# Tuning a minibinder against a Natrialbaceae DUF6884 protein

The binder covers a patch of helices and neighbouring loops on a DUF6884 domain-containing protein from Natrialbaceae. This surface mixes exposed hydrophobic side chains with small polar residues and charges of both signs. The 70-residue minibinder faces it mainly with its beta strands and C-terminal tail.

Target sequence: MTKTLALVGCGSEKRDKQTEAKSLYTSTYFAKKRQWAEGCDTWRILSAEHGVVYPATVLEPYDTAMADLSDEQTDEWATDVMADLRPQLSSFDEVVVLAGRDYFDPISDELRQVAPTVQWPFKGKRLFEQMEWLEKTSPPDQSTLGSFG

Starting binder: MVKVQAFVNYLEGGRLEVIVQVTYDDGSTAKYKFPVIRDPNYKDKIREVVREIARKLGIRNYTFEILVEQ

The predicted pose of the binder on its target:
């Protein structure tokens, strides 16, 4: 069985009180990414403020977006994210990135060097098309089960 | 109930492309596209434009959310 890690971009709309990260982001866009990622073996959230976040980690709401970071801040973010991810990546056969270009581009070169396979299904897609992909494409566990279901 | 979604995509030069999609109960849709300058108040600008669209369409009750590419 292929072991898949999903990396999920966060969302700009958030609850106004601290909560677990998986429940902090309120848009239907995030909800669709979470639903897809929960069909993978493991998933993590990419936060512009916090780097790699485990879904159950309690966070205060924040307003930081990757588009607001300077080039130097983006490089620091990418360094921190990859320092967190690198020791985890040996446990997975593939990484699927469910995040926009601002989150993927800073880590893509290193991620592809370390992980066996990296897929970025949002490449070249506008937000609407990303949501369509999430609705129409089965995550790995459901694709395997659906063959003779 | 009528559903209004603002889809926000980043453009070069600190600009945003906003597509507002209005979805009626029968599944039909209307779309409106406009640019917005990215600044701390850009979501308020989107809300203002959406209120104007809703007024022009005669929509009094609708759900609304802003979806930003991330």
């Amino acid at each position: 069985m292929t072991k898949t890690l999903a990396l999920v971009g966060c969302g700009s709309e958030k609850r106004d009180k601290q909560t677990e990260a998986k429940s902090l982001y309120t848009s239907t866009y995030f909800a669709k990414k979470r639903q897809w990622a929960e069909g993978c073996d493991t998933w993590r959230i990419l936060s512009a403020e916090h780097g790699v976040v485990y879904p159950a980690t309690v966070l205060e709401p924040y307003d930081t977006a990757m588009a607001d970071l300077s080039d130097e801040q983006t490089d620091e973010w990418a360094t921190d994210v990859m320092a967190d991810l690198r020791p985890q990546l040996s446990s997975f056969d593939e990484v699927v990135v469910l995040a926009g270009r601002d989150y993927f581009d800073p880590i893509s070169d290193e991620l592809r060097q370390v992980a066996p396979t990296v897929q970025w299904p949002f490449k070249g897609k506008r937000l609407f098309e990303q949501m369509e992909w999430l609705e129409k494409t089965s995550p790995p566990d459901q694709s395997t089960l659906g063959s003779f279901g | 109930m009528v559903k209004v979604q603002a889809f926000v995509n980043y453009l070069e030069g600190g600009r945003l492309e906003v597509i507002v999609q209005v979805t009626y109960d029968d599944g039909s849709t209307a779309k409106y596209k406009f640019p917005v300058i990215r600044d701390p108040n850009y979501k308020d600008k989107i809300r203002e434009v959406v209120r104007e669209i809703a007024r022009k369409l005669g929509i009094r009750n609708y759900t609304f959310e802003i979806l930003v590419e991330q």

Every structure and every effect on binding here is computed rather than measured. Each trial is built on and compared with the template, meaning the best design so far, which at first is the starting binder.

## Trial 1: F7Y and E65K

With F7Y and E65K together, predicted affinity falls. In the template, Phe7 on strand 1 rests against the target's Leu127, Phe128 and Met131, while Glu65 on strand 4 hydrogen-bonds to the backbone and side chain of target Thr28. The variant has no reliable bound pose. A hydroxyl in a greasy patch and the loss of a hydrogen-bond acceptor are both plausible costs, but they cannot be separated here.

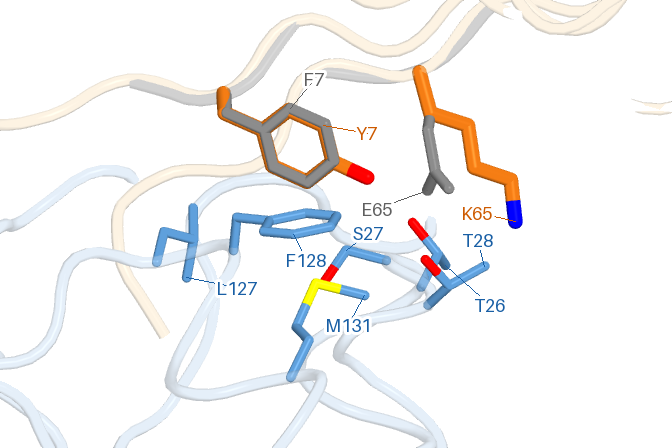
F7Y and E65K laid onto the template's pose, with old side chains gray, new ones orange and target residues, including Thr28, Leu127, Phe128 and Met131, blue. Only one of the repeated predictions is pictured each time, with dashes for its possible hydrogen bonds; the text counts only contacts that most of the models share.

## Trial 2: N9Y, L67F and E69M

Combining N9Y, L67F and E69M gives a design predicted to bind far more weakly. The binder's Asn9, on strand 1, hydrogen-bonds to the backbone of target Leu127. Its Leu67, on strand 4, lies against target Thr28, Tyr29 and Met131, and its tail residue Glu69 hydrogen-bonds to target Gln130. The variant cannot be placed with confidence, perhaps because the rings crowd the interface or because those polar links are lost.

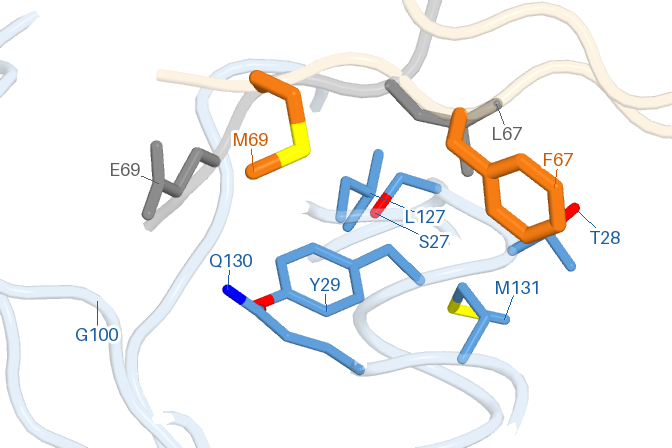
L67F and E69M near target Thr28, Tyr29, Gln130 and Met131.

## Trial 3: E69L

Predicted affinity falls sharply with E69L alone. Leucine cannot make the tail's hydrogen bond to target Gln130, and no dependable pose emerges. The position seems to prefer a polar or acidic side chain, though that need not come down to this particular bond.

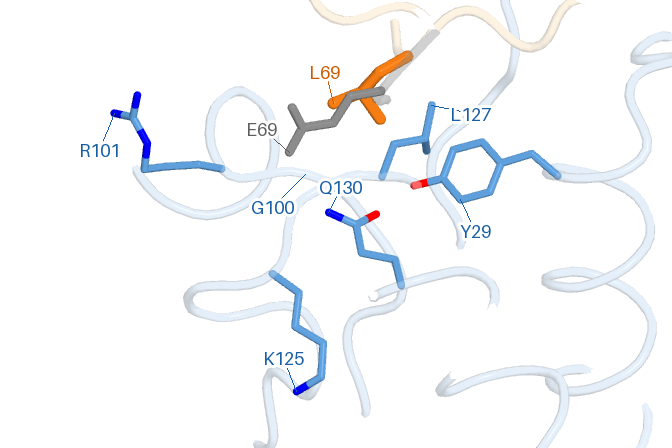
E69L with target Tyr29, Arg101, Lys125, Leu127 and Gln130.

## Trial 4: E17K

The E17K variant is predicted to bind more weakly. Glu17, on binder strand 2, forms a salt bridge with Arg126 in a target loop. Lysine would bring a positive charge toward that arginine, so repulsion is a reasonable inference, although the variant's placement is uncertain.

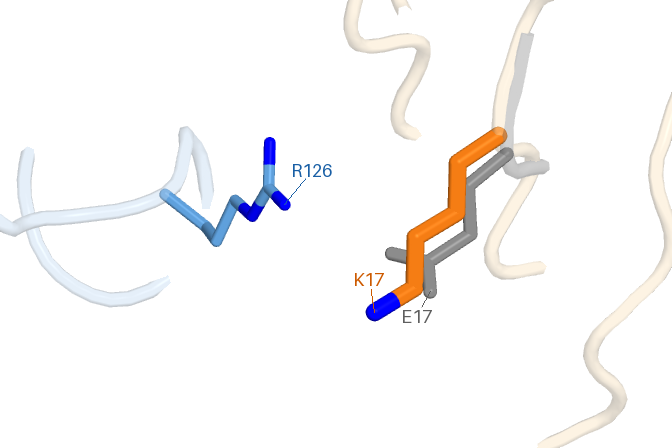
E17K beside target Arg126.

## Trial 5: Y10L, V68H and Q70L

Making Y10L, V68H and Q70L at once lowers predicted affinity. In the template, Tyr10 on strand 1 touches target Ala67, and Val68 on strand 4 touches target Ser12. The terminal Gln70 makes hydrogen bonds that include target Tyr103 and the backbone of target Ser12. A leucine side chain cannot hydrogen-bond, but without a trustworthy pose any of the changes could be responsible.

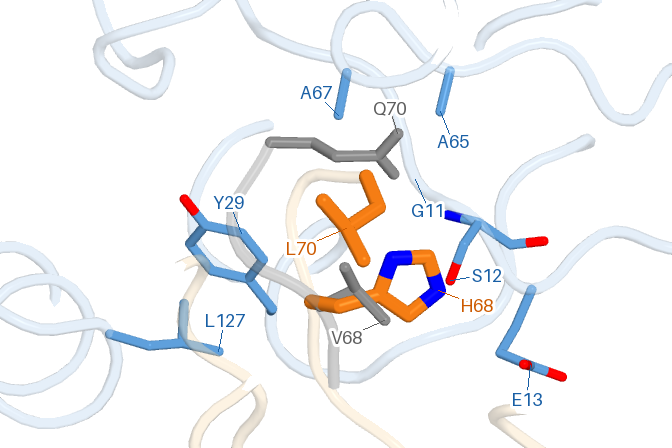
Q70L and V68H laid onto the template's pose near target Gly11, Ser12, Glu13 and Tyr29.

## Trial 6: E17D

E17D leaves predicted affinity about the same. Aspartate is a methylene shorter than glutamate, yet it still forms the salt bridge with target Arg126. That suggests charge matters more than exact reach here. The template keeps Glu17.

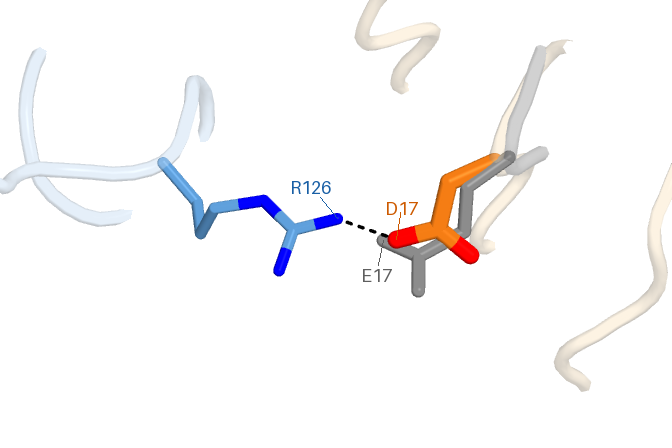
E17D next to target Arg126.

## Trial 7: E65V

With E65V, the design is predicted to bind more weakly. Valine generally suits a beta strand, but its side chain cannot reproduce the glutamate's hydrogen bonds to target Thr28. The bound arrangement is unresolved, so losing those bonds is a likely explanation rather than an observed one.

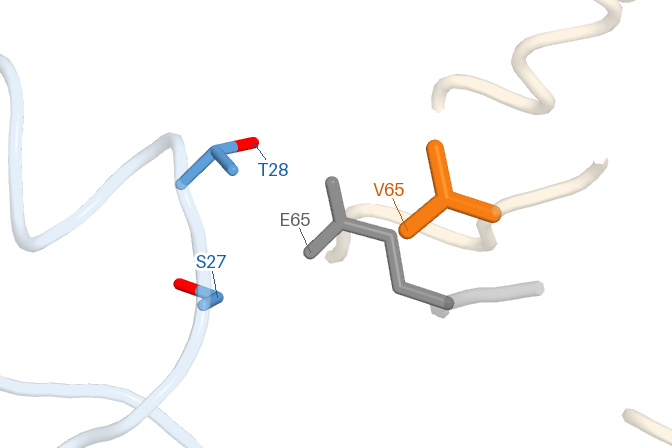
E65V alongside target Ser27 and Thr28.

## Trial 8: K43A and I66V

Predicted affinity drops when K43A is paired with I66V. Lys43, on the binder's helix, hydrogen-bonds to target Ser12 and forms a salt bridge with target Glu13, whereas Ile66 on strand 4 only grazes target Glu13 and Ser27. Removing the lysine's amino group is the more obvious loss, but the variant has no convincing pose and the smaller valine may contribute too.

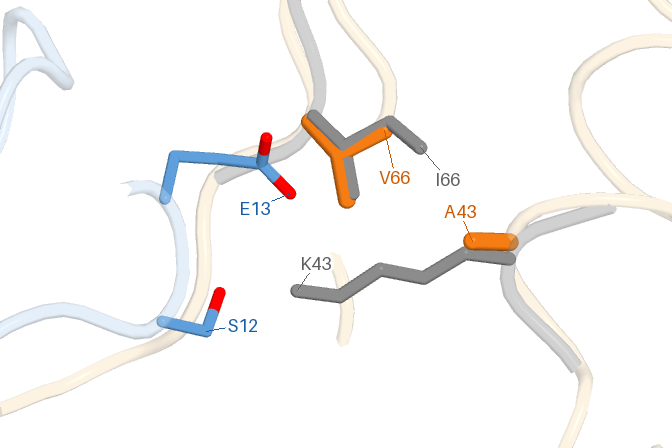
K43A and I66V laid onto the template's pose beside target Ser12 and Glu13.

## Trial 9: F7Y and L67F

The pair F7Y and L67F is predicted to bind more weakly than the template. Both original side chains lean on target Met131, with Phe7 also covering target Leu127 and Phe128. Each replacement adds bulk, and tyrosine adds polarity. This hydrophobic area may have little spare room, though there is no firm pose to check that against.

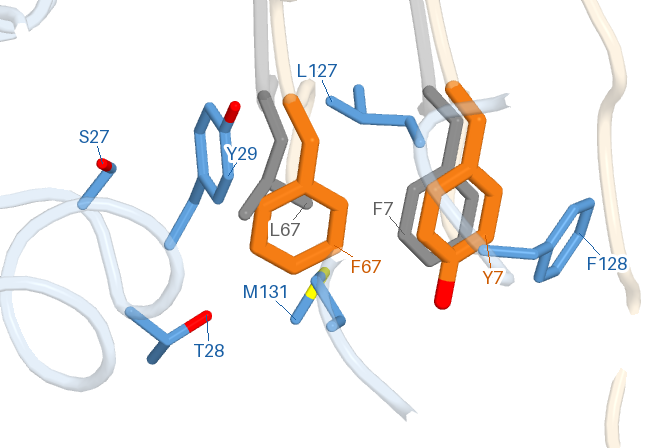
L67F and F7Y among target Thr28, Tyr29, Leu127, Phe128 and Met131.

## Trial 10: I66N

I66N brings a large fall in predicted affinity. The binder's Ile66 hardly meets the target, so its contacts do not explain this, and the variant cannot be reliably positioned. One possibility is that swapping a hydrophobic, strand-favoring residue for asparagine unsettles strand 4 itself.

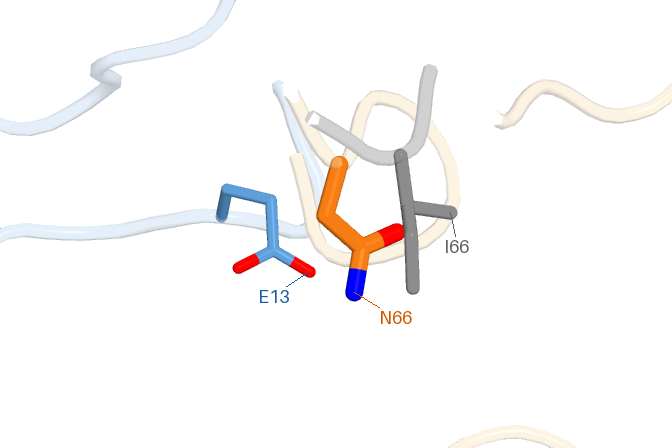
I66N laid onto the template's pose near target Glu13.

## Trial 11: E17W and K43S

Together, E17W and K43S reduce predicted affinity. The template's Glu17 pairs with target Arg126, and its Lys43 with target Glu13. Neither tryptophan nor serine can form a salt bridge, so weaker charge complementarity is plausible. The pose is uncertain, and neither change can be singled out.

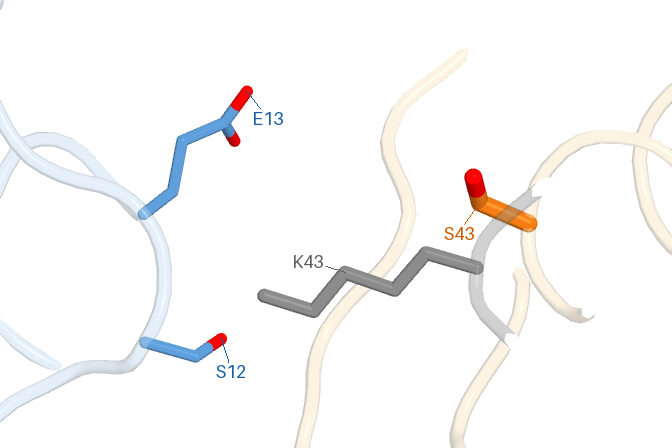
K43S with target Ser12 and Glu13.

## Trial 12: L67P

The L67P design is predicted to bind much more weakly. Leucine offers a hydrophobic surface to target Thr28, Tyr29 and Met131. Proline reaches less far, lacks a backbone NH and fits poorly within a beta strand. No credible pose is found, and distortion of strand 4 may add to the lost packing.

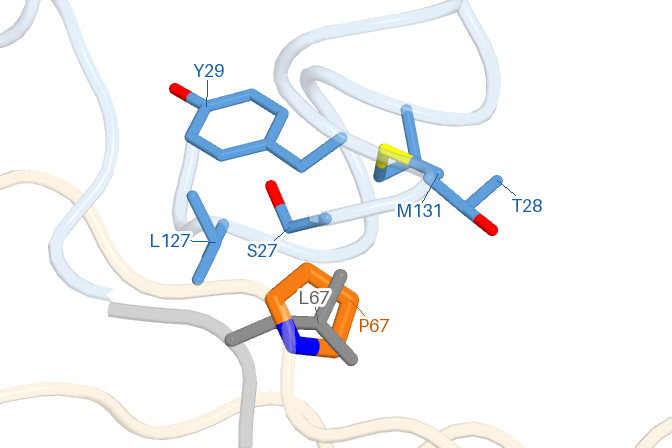
L67P near target Thr28, Tyr29, Leu127 and Met131.

## Trial 13: N9D

With N9D, predicted affinity rises sharply. Like asparagine, aspartate lies against target Arg126 and hydrogen-bonds to the backbone of target Leu127, and it now also nestles against that leucine. A carboxylate of nearly the same shape may be a better acceptor, and its charge should suit the nearby arginine.

The binder's C-terminal end adjusts too. Val68 trades its packing against target Ser12 for a backbone-to-backbone hydrogen bond. Glu69 leaves target Gln130 to form a salt bridge with target Lys33 and touch target Ala99, while Gln70 loses contact with target Gly11. N9D joins the template.

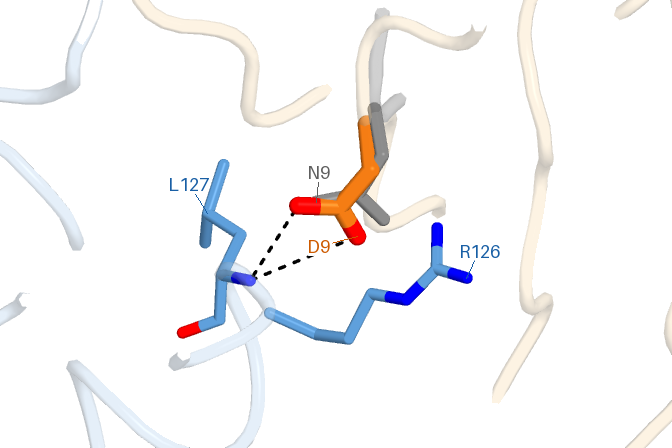
N9D beside target Arg126 and Leu127.

## Trial 14: Q21R

The Q21R variant is predicted to bind more tightly. Gln21, on binder strand 2, only brushes target Phe128. The longer arginine lies against that ring and forms a salt bridge with target Glu135, which probably explains the gain.

The binder also shifts, separating its Tyr10 from target Ala67, breaking its Arg38 salt bridge with target Asp68 and losing its Lys43 hydrogen bond to target Ser12. Q21R is carried forward.

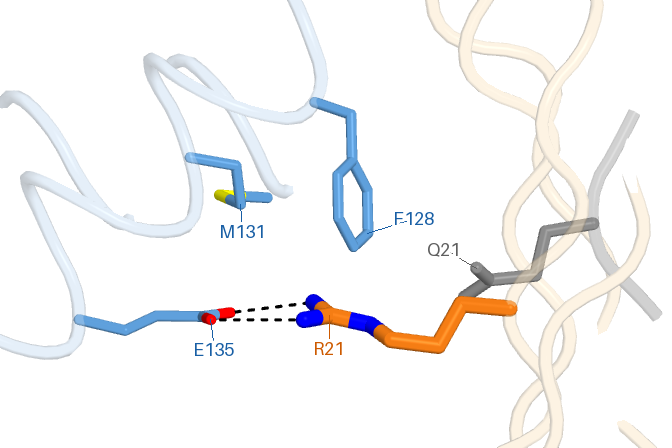
Q21R with target Phe128, Met131 and Glu135.

## Trial 15: L67Y and E69D

Predicted affinity falls steeply with L67Y and E69D. In the current template, Leu67 and Glu69 make only glancing contact with the target. Tyr67 hydrogen-bonds to target Thr28 and presses against it and target Tyr29, Leu127 and Met131, while Asp69 stays loosely engaged. Meanwhile, binder Gln5 loses its own hydrogen bond to Thr28. These contacts do not readily explain so large a fall, and they show that more contact need not mean a better design.

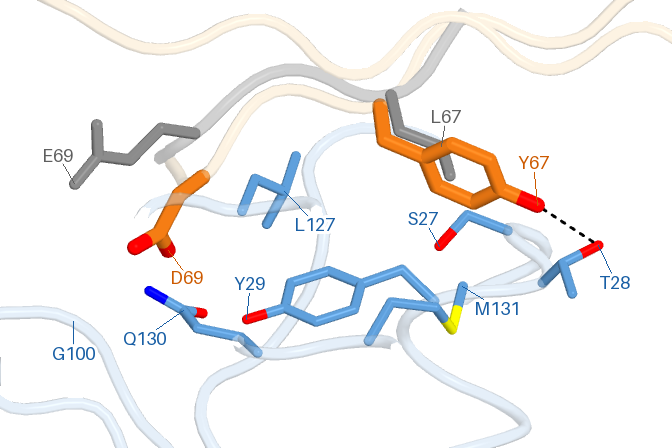
L67Y and E69D among target Thr28, Tyr29, Gly100, Leu127 and Met131.

## Trial 16: D9P, E65R and E69D

A design carrying D9P, E65R and E69D is predicted to bind far more weakly. Proline removes the side chain that bonds to the backbone of target Leu127 and may distort strand 1. Arginine replaces the carboxylate that holds target Thr28, and aspartate shortens the tail's acidic side chain. With no reliable pose, the share of each is unknown.

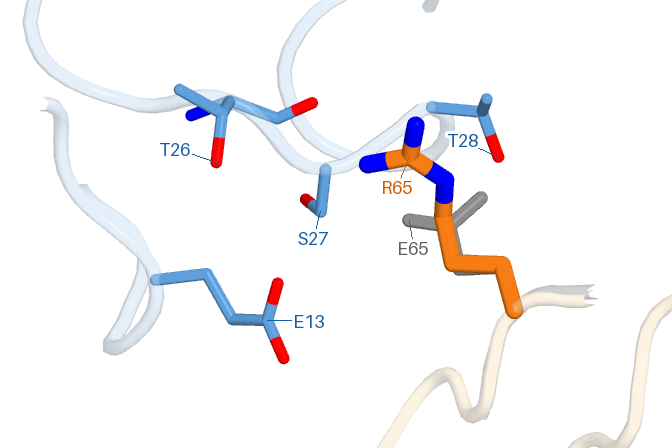
E65R laid onto the template's pose near target Glu13, Ser27 and Thr28.

## Trial 17: K33E and P35Q

Introducing K33E and P35Q raises predicted affinity. Neither Lys33 nor Pro35, both on binder strand 3, has a lasting contact with the target. The new Glu33 forms a salt bridge with target Arg126, while Gln35 remains unengaged. The charge reversal is the visible explanation, but removing a proline from a strand could also help. Both changes enter the template.

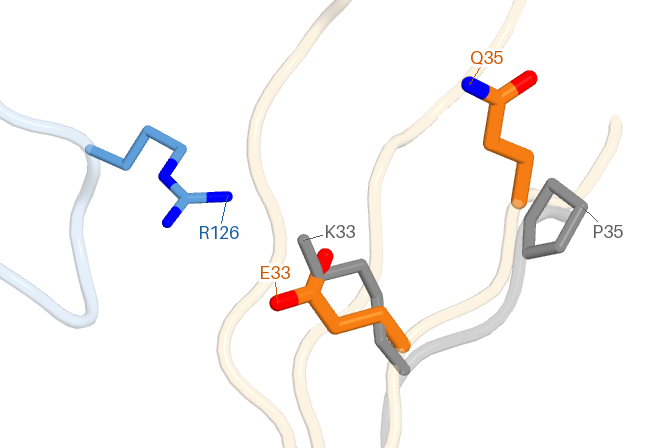
K33E and P35Q shown with target Arg126.

## Trial 18: E17G

Predicted affinity is essentially unchanged by E17G. Glycine gives up the salt bridge to target Arg126, but binder Asp9 now forms one, and binder Ile19 settles against the same arginine. With Asp9 and Glu33 available, the acid at position 17 appears dispensable. The template retains Glu17.

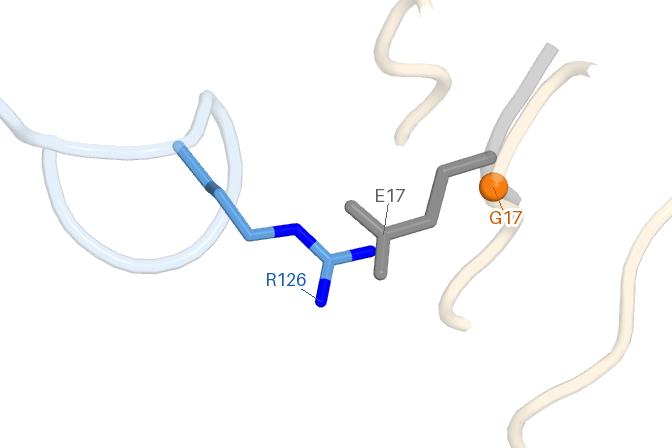
E17G near target Arg126.

## Trial 19: Q5L, I19V and P40E

The combination of Q5L, I19V and P40E is predicted to bind more tightly. On strand 1, Gln5 hydrogen-bonds to target Thr28, whereas Leu5 only skims that residue and target Met131. On strand 2, Val19 keeps the isoleucine's contact with target Phe128. Loop position 40 has no persistent target contact before or after.

Elsewhere, binder Leu67 comes to rest against target Tyr29, and binder Lys31 sits near the like-charged target Arg126. These mixed effects do not clearly explain the gain or tie it to one change. All three are kept.

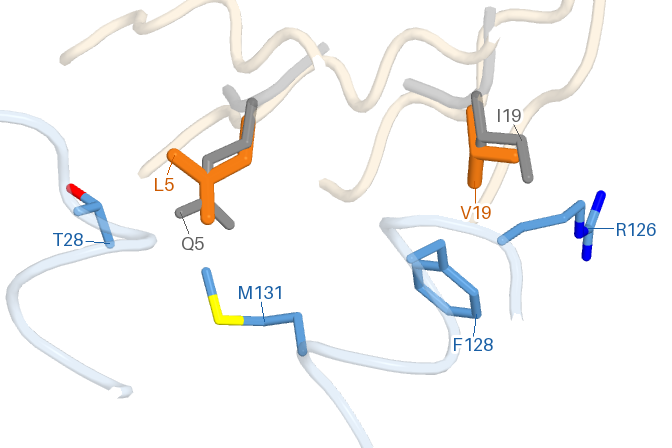
I19V and Q5L with target Thr28, Arg126, Phe128 and Met131.

## The resulting design and what the target asks for

The best design is the one from trial 19. It carries Q5L, N9D, I19V, Q21R, K33E, P35Q and P40E, has a confidently modelled interface, and is predicted to bind far more tightly than the starting binder.

Final binder: MVKVLAFVDYLEGGRLEVVVRVTYDDGSTAKYEFQVIRDENYKDKIREVVREIARKLGIRNYTFEILVEQ

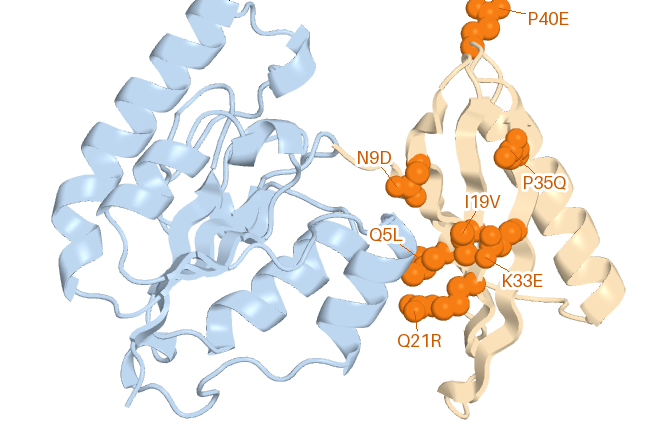
The whole final complex, with the target pale blue, the binder pale orange and side chains that differ from the start as orange spheres.

The predictions favor a hydrophobic center bordered by matched charges. Binder Phe7 covers target Leu127, Phe128 and Met131, with binder Val19, Arg21 and Lys31 also lying against Phe128, and binder Leu67 against target Tyr29. Target Arg126 is best surrounded by acids. Aspartate at binder position 9, which also bonds to the Leu127 backbone, gives the largest predicted gain of any single change. Glu17 and Glu33 supply salt bridges, although Glu17 can be spared once the other acids are present. The predictions also favor arginine at position 21 to reach target Glu135, and glutamate at 65 to hydrogen-bond with target Thr28.

They disfavor lysine at binder position 17, valine at 65, asparagine at 66, proline at 67 and leucine at 69. Tyrosine at 7, aromatic rings at 67 and removal of Lys43 also accompany weaker predicted binding, though only in combination with other changes. Ile66 and Glu69 are worth keeping even though neither is prominent in the final interface, since the single changes tried there lower predicted affinity sharply.